A tryptophan on a helix is the most distinctive residue of this site on 7-carboxy-7-deazaguanine synthase from Pseudomonadota. Acidic side chains lie beside it, with a strand and lysine-bearing loops nearby. The binder is a nanobody of 112 residues. Every structure and every verdict on binding here is computed, not measured.

Target sequence, possibly a single domain: MIHKKDEIKFVLCSREDYDWAKKILDQYQLTEKCHVLFSPVYQKLNTTDLGNWILEDHLPVRLQIQLHKLLWGEKPGV

Starting nanobody: EVQLVESGGGLVQAGGSLRLSCVASGIGTIILTVAWYRQPPGNERDWVATIGPASTDYADSVKGRFTVSRDNAKNTLYLQMNSLEPEDTATYYCWDLNRDIWGQGTLVTVSS

Predicted complex (target, then binder):
Amino acid sequence: MIHKKDEIKFVLCSREDYDWAKKILDQYQLTEKCHVLFSPVYQKLNTTDLGNWILEDHLPVRLQIQLHKLLWGEKPGV
Amino acid sequence: EVQLVESGGGLVQAGGSLRLSCVASGIGTIILTVAWYRQPPGNERDWVATIGPASTDYADSVKGRFTVSRDNAKNTLYLQMNSLEPEDTATYYCWDLNRDIWGQGTLVTVSS
Repeated sequence: MIHKKDEIKFVLCSREDYDWAKKILDQYQLTEKCHVLFSPVYQKLNTTDLGNWILEDHLPVRLQIQLHKLLWGEKPGV
Repeated sequence: EVQLVESGGGLVQAGGSLRLSCVASGIGTIILTVAWYRQPPGNERDWVATIGPASTDYADSVKGRFTVSRDNAKNTLYLQMNSLEPEDTATYYCWDLNRDIWGQGTLVTVSS
């Protein structure tokens, strides 16, 4: 069950993933039901590109990066 | 809470095949974006492949030999490994990038 306080995060590798996520948002009206976050996979999807896509499409989603991965990489349990 | 469990590792001869599984446990768990990594003995963890909701990507060293796939009904990700070489010997980990969790790993040993 999704509440308005709930968050759904989409971790995206490519433009194709973005287009898929956009379709899911529209099909299920997720941005009206919960907070939606888009996060680029480090070194697979440029953060600026994703940000520009969100702005151009006027999507009511937040852009998020995972800061600890930028600082420490892919460590287990971190 | 949510846990990832890798399975399917073992001892295999060079040229053989293995299929690894990564199963997410927990009520209502959906796996969207997962990476496979491997850690050869005495070395650092190396990226192998990533599967997103609509795309896949592979390290050059495994391209053409390894295939990632998903079964959403079983909440399971697979890594099909073909044409295995001794250099593929490693502990293989799956990483759920949506939740930032790792499994405990499954050991693959490829004998010459």

Residues are numbered sequentially along each chain, not by an antibody scheme. Each trial mutates the baseline, the best design so far, and is compared with it.

## Trial 1: position 55

Problem: Binder S55, in CDR2, hydrogen-bonds to target S14 and D17, and its backbone also bonds to D17. What does S55D do?

Solution: The variant is predicted to bind worse, and the baseline stays. The model cannot place it reliably. Aspartate probably suffers because it brings negative charge, in place of a hydrogen-bond donor, close to target E16 and D17.

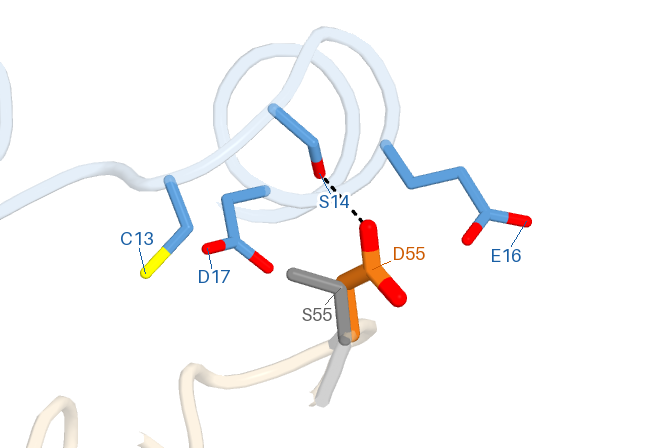
S55D near target S14, E16 and D17, with the old side chain gray, the new one orange and target residues blue. Each close-up shows one of several predicted models, with close polar atoms joined by dashes; the description keeps to bonds found in a majority of the models.

## Trial 2: position 50

Problem: Binder T50, in CDR2, only grazes target C13. How does T50V fare?

Solution: This mutation is predicted to be helpful and joins the baseline. V50 rests against C13. Valine trades threonine's hydroxyl for a methyl group at similar size, which likely suits the fairly nonpolar cysteine. The gain comes although binder Y37 loses its hydrogen bond to target E74 and binder W95 loses contact with that residue.

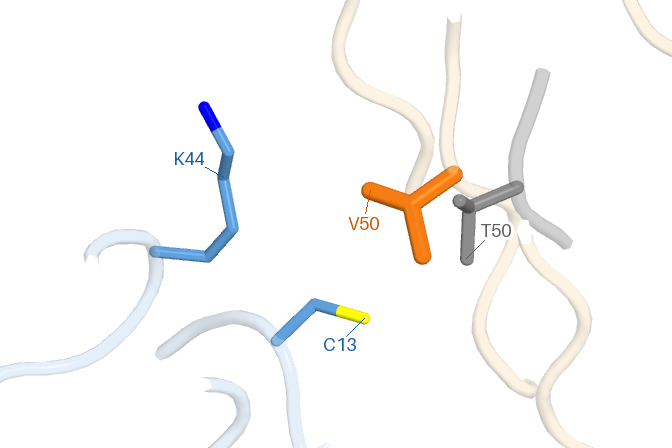
T50V with target C13 and K44.

## Trial 3: position 55

Problem: S55G removes the binder side chain that hydrogen-bonds to target S14 and D17. Is the backbone bond to D17 enough?

Solution: By the model, the variant is far less likely to bind, so S55 stays. No dependable pose emerges. The hydroxyl itself seems to matter, and glycine may also loosen the loop.

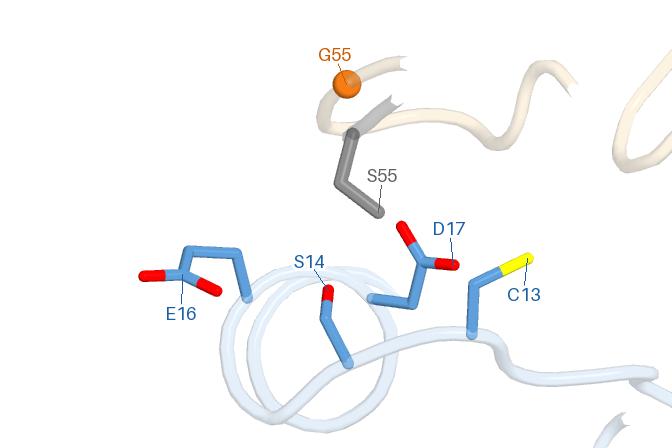
S55G with target C13, S14, E16 and D17.

## Trial 4: position 98

Problem: Binder N98, in CDR3, hydrogen-bonds to the backbone of target K9 and lies against V11. What follows from N98Q?

Solution: The mutation is predicted to be harmless but no real help, and the baseline keeps N98. Glutamine preserves those contacts and also bonds to the backbone of V11. The target strand apparently accepts either amide, and the added bond brings no evident gain.

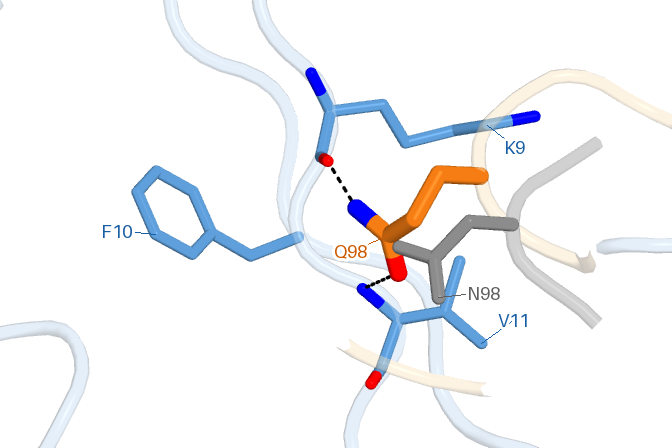
N98Q with target K9, F10 and V11.

## Trial 5: position 97

Problem: Binder L97, in CDR3, sits against target V11 and V41. What is the effect of L97N?

Solution: The variant is expected to be a much weaker binder and is dropped. Its placement is uncertain. Asparagine is close to leucine in size, but its polar amide is probably a poor partner for valines, which offer no side-chain hydrogen bonds.

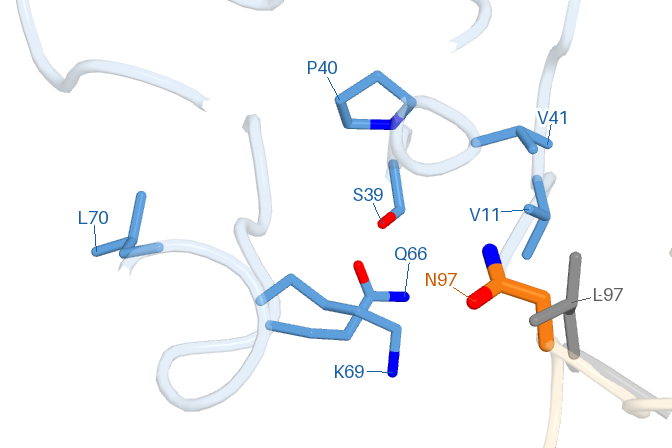
L97N with target V11, V41 and Q66.

## Trial 6: position 33

Problem: Binder T33, in CDR1, touches target V11 and hydrogen-bonds to its backbone. How does T33L compare?

Solution: Leucine is predicted to be very harmful, so T33 remains. The model finds no convincing complex. Although leucine suits a valine neighbor in principle, it cannot make the hydroxyl's bond and may be too bulky this near the strand.

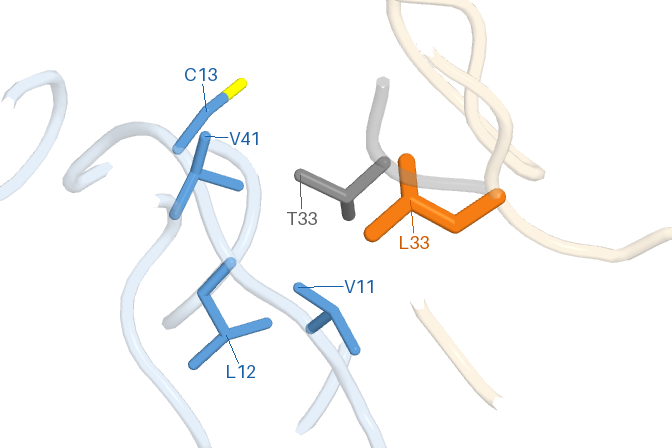
T33L with target V11, L12, C13 and V41.

## Trial 7: position 55

Problem: S55Q puts a longer, neutral polar side chain where the binder's serine bonds to target S14 and D17. What happens?

Solution: The design is predicted to bind far worse and is set aside, again without a trustworthy pose. Glutamine can donate hydrogen bonds but probably overshoots these partners. Taken with aspartate and glycine, it suggests a need for a short donor.

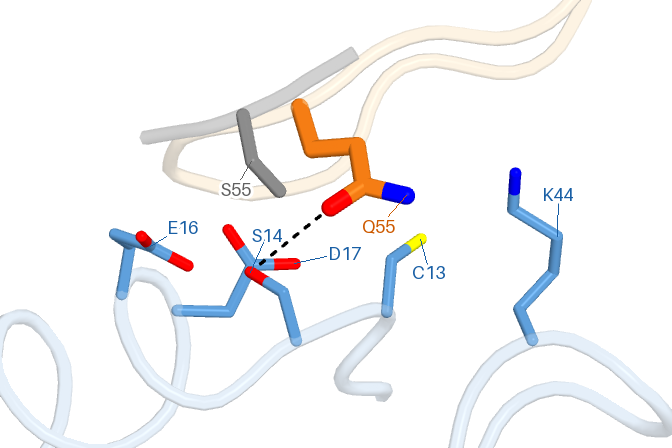
S55Q with target S14, E16, D17 and K44.

## Trial 8: position 31

Problem: Binder I31, in CDR1, has no consistent contact with the target. What does I31F change?

Solution: The variant is expected to be a stronger binder and becomes the baseline. F31 meets target W20. The larger aromatic side chain likely reaches a nonpolar surface that isoleucine leaves uncovered.

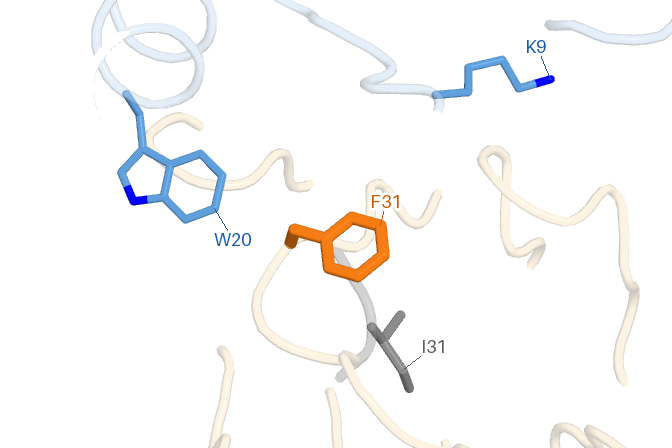
I31F with target K9 and W20, the old binder overlaid on the new pose.

## Trial 9: positions 31, 50, 52 and 98

Problem: Binder F31 contacts target W20, V50 contacts C13, G52 in CDR2 brushes C13 and D17, and N98 engages K9 and V11. What do F31Y, V50M, G52D and N98Y do together?

Solution: The model rates this variant far less likely to bind, and none of the mutations is kept. It has no reliable pose. Each side chain grows, and binder D52 would bring negative charge near target D17, but no single mutation can be blamed.

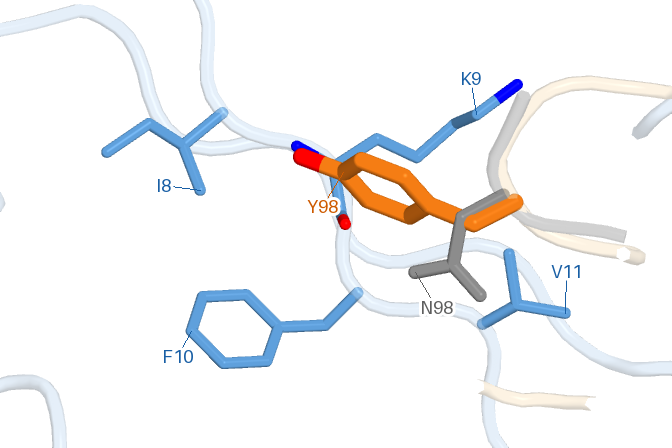
N98Y with target K9, F10 and V11, the variant overlaid on the baseline pose.

## Trial 10: positions 33, 54, 55 and 97

Problem: Binder T33 bonds to target V11, A54 in CDR2 touches E16 and W20 and bonds to D17, and S55 bonds to S14 and D17. Binder L97 contacts target V11 and V41, with a backbone bond to Q66. What comes of T33K, A54S, S55G and L97R?

Solution: The set is predicted to be very harmful and is discarded. The complex is left unresolved. S55G is already costly alone in trial 3, and long, charged side chains beside the target's valines may add to the damage.

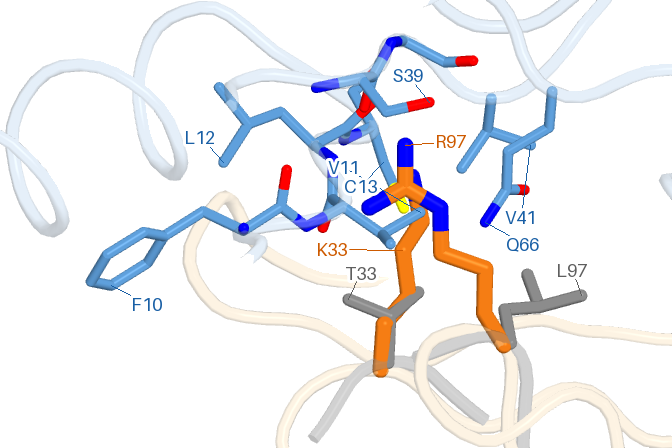
L97R and T33K with target V11, C13, V41 and Q66, the variant overlaid on the baseline pose.

## Trial 11: position 98

Problem: Binder N98 still bonds to the backbone of target K9 and touches V11. How does N98H fare?

Solution: This design is predicted to bind much worse, leaving the baseline unchanged. H98 leans on K9 without the hydrogen bond or the V11 contact. The pose shifts, bringing binder R45 against target E74 and taking binder F31 off target W20. Those lost contacts plausibly explain the drop in this sequence background.

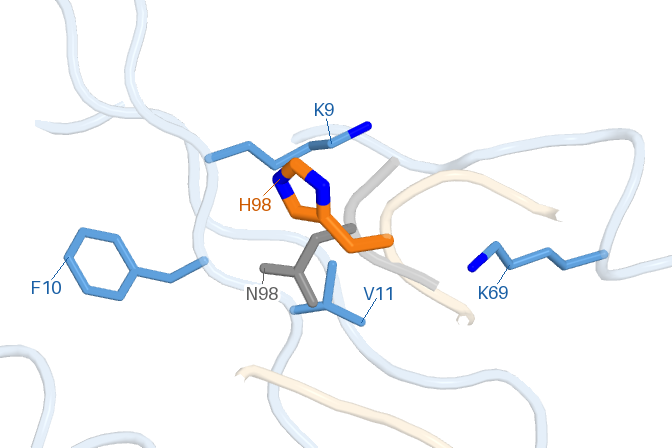
N98H with target K9, F10, V11 and K69.

## Trial 12: positions 30, 52, 95 and 98

Problem: Binder I30, in CDR1, makes no lasting contact, and G52 skims target C13 and D17. Binder W95, in CDR3, lies against target K69 and L70, while N98 engages K9 and V11. What do I30R, G52A, W95K and N98H do together?

Solution: The combination is predicted to bind better, and all four mutations enter the baseline. Binder R30 hydrogen-bonds to target Y28, and A52 settles against C13. Binder K95 forms a salt bridge with target E74, though it also approaches the like-charged K69. Binder H98 touches target K9 and V11 and bonds to K9 through both side chain and backbone. Contact with target D17 is lost at binder P53 and gained at A54.

The new polar contacts and snugger fit may all contribute, but no mutation is isolated. Histidine's different behavior from trial 11 suggests that its fit depends on the accompanying mutations.

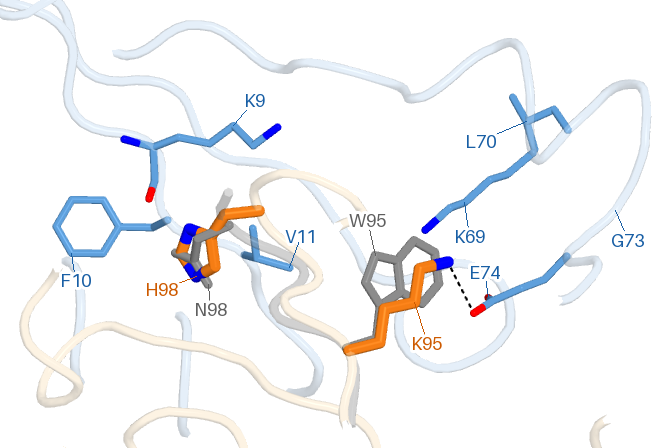
N98H and W95K with target K9, V11, K69 and E74.

## Trial 13: position 52

Problem: Binder A52 rests on target C13, with the acidic D17 nearby. What does A52R do?

Solution: A much weaker binder is expected, so A52 stays. The model settles on no clear pose. Arginine could in principle pair with D17, but a spot that accommodates glycine and alanine probably lacks room for it.

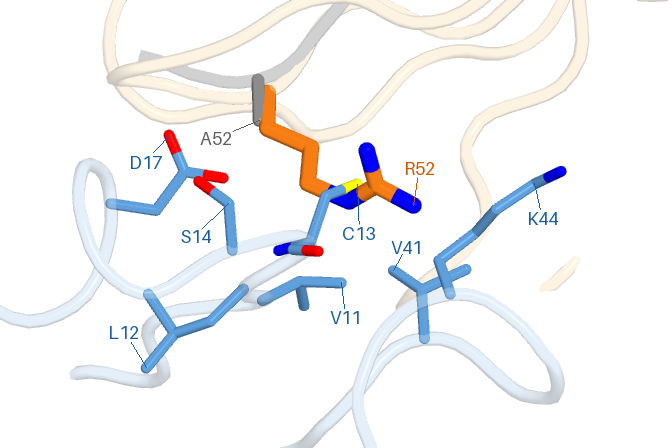
A52R with target C13, S14 and D17, the variant overlaid on the baseline pose.

## Trial 14: position 50

Problem: Binder V50 also contacts target C13. What is the result of V50F?

Solution: The mutation is predicted to be very harmful and is not adopted. No credible pose is found. Since threonine and valine both fit, the ring is likely too large, however suitable its nonpolar character.

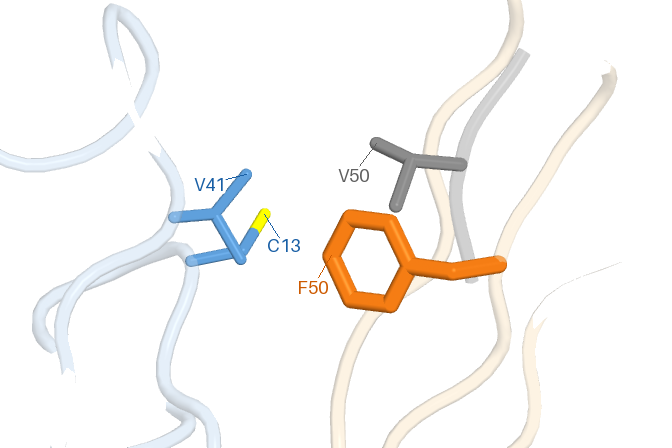
V50F with target C13 and V41.

## Trial 15: positions 50, 52, 57 and 95

Problem: Binder V50 and A52 touch target C13. Binder D57, in CDR2, forms a salt bridge with target K44, and K95 forms one with E74 while lying near K69. How do V50I, A52H, D57E and K95H fare?

Solution: Together they leave the design far less likely to bind, by the model, and the baseline holds. The variant cannot be placed with confidence. Crowding around C13 and disturbed salt bridges are possible causes that this trial cannot separate.

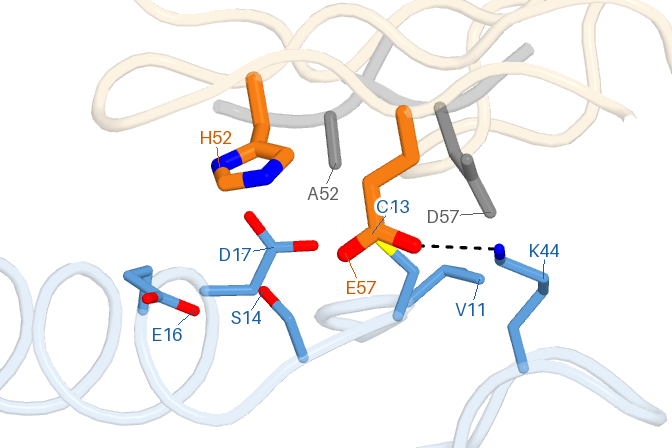
A52H and D57E with target C13, D17 and K44.

## Trial 16: position 30

Problem: Binder R30 hydrogen-bonds to target Y28. What follows from R30G?

Solution: The variant is predicted to bind worse, and R30 is retained. G30 makes no steady contact. This suggests that arginine's reach to Y28 is useful, although glycine's flexibility could account for part of the loss.

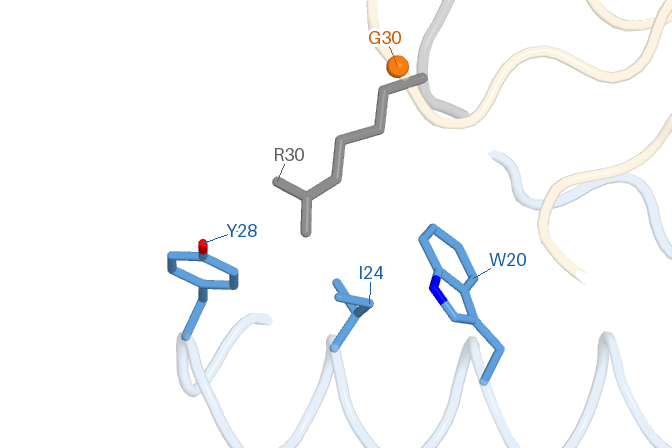
R30G with target W20, I24 and Y28.

## Trial 17: positions 50, 53, 54 and 97

Problem: Binder V50 touches target C13, P53 in CDR2 touches W20, and L97 touches V41. Binder A54 nestles among target E16, D17 and W20, with a backbone bond to D17. What do V50N, P53K, A54L and L97S do?

Solution: The result is expected to be a far weaker binder and is rejected. Its pose is undetermined. Several nonpolar side chains turn polar, echoing L97N, while position 54 gains bulk. Any of these could be responsible.

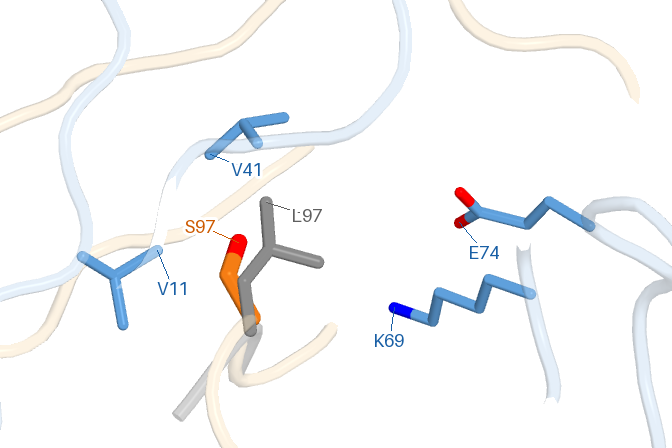
L97S with target V11 and V41, the variant overlaid on the baseline pose.

## Trial 18: positions 30, 33, 52 and 53

Problem: Binder R30 bonds to target Y28, T33 bonds to V11, A52 touches C13 and P53 touches W20. What is the effect of R30G, T33H, A52V and P53L?

Solution: These mutations are predicted to be very harmful as a group, and none carries forward. The model gives no firm placement. R30G is unfavorable alone, and added bulk at 33 and 52 may deepen the loss, consistent with T33L and A52R.

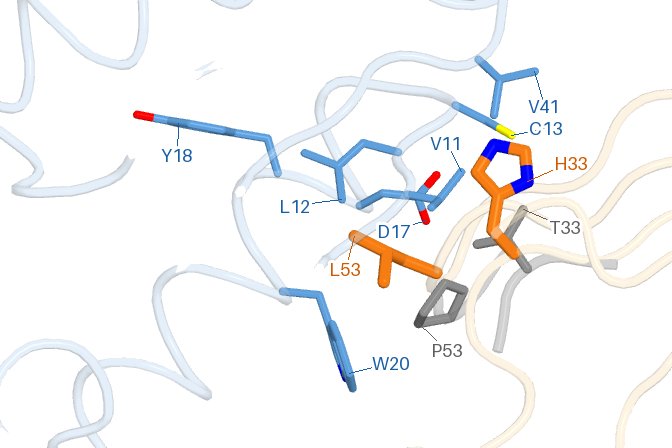
T33H and P53L with target V11, C13, D17 and W20, the variant overlaid on the baseline pose.

## Trial 19: position 31

Problem: Binder F31 now lies against target F10, W20 and I24. How does F31V compare?

Solution: With valine the design is predicted to bind worse, so F31 stays. The pose shifts, and V31 reaches only W20. As with the original isoleucine, a branched aliphatic side chain seems unable to cover this patch as the ring does.

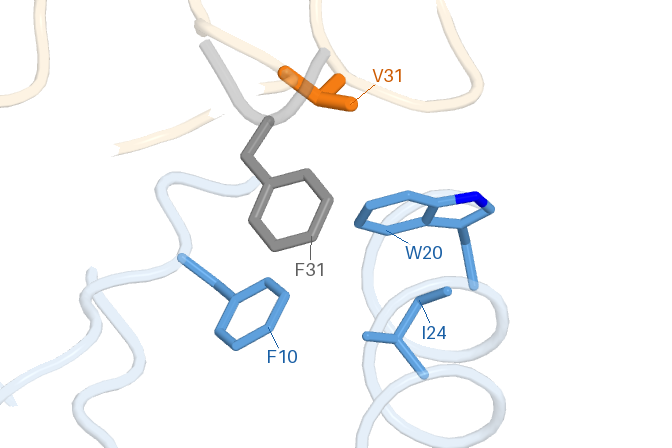
F31V with target F10, W20 and I24.

## The final design

The best design is the one from trial 12, carrying I30R, I31F, T50V, G52A, W95K and N98H. It is predicted to bind far better than the starting nanobody, though confidence in its modelled interface is only moderate.

Final sequence: EVQLVESGGGLVQAGGSLRLSCVASGIGTRFLTVAWYRQPPGNERDWVAVIAPASTDYADSVKGRFTVSRDNAKNTLYLQMNSLEPEDTATYYCKDLHRDIWGQGTLVTVSS

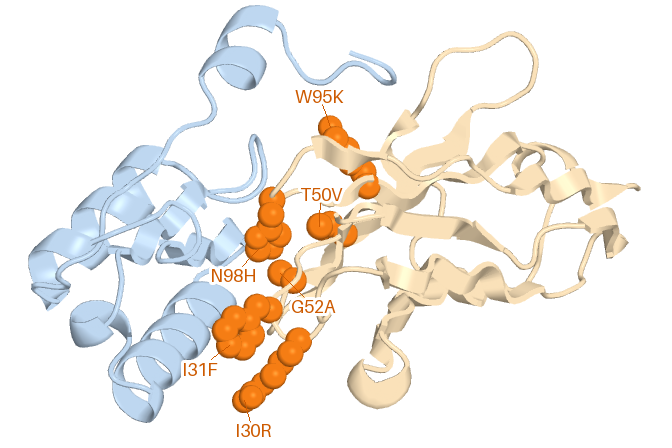
The whole final complex, with the target pale blue, the binder pale orange and side chains that differ from the start as orange spheres.

## What this target wants

The predictions favor an aromatic ring at binder position 31, covering target F10, W20 and I24, and a leucine at 97 against target V41. Beside target C13 they favor small nonpolar side chains, with valine at binder position 50 and alanine at 52, though alanine's benefit is never isolated.

Short hydroxyl side chains appear to anchor the interface: binder T33 at the backbone of target V11, and binder S55 at target S14 and D17. At the edge, arginine at binder position 30, reaching target Y28, is favored over glycine. Binder position 98 accepts asparagine or glutamine along the target strand, while histidine fares well only alongside the other mutations of trial 12.

The final model also has binder P53 and A54 against target W20, and salt bridges from binder D57, K95 and D100 to target K44, E74 and K69, respectively. None of these positions is tested alone.

The predictions argue against bulky side chains at binder positions 33, 50 and 52, a polar one at 97 and a smaller one at 31. At 55 they disfavor adding negative charge, lengthening the side chain or removing it.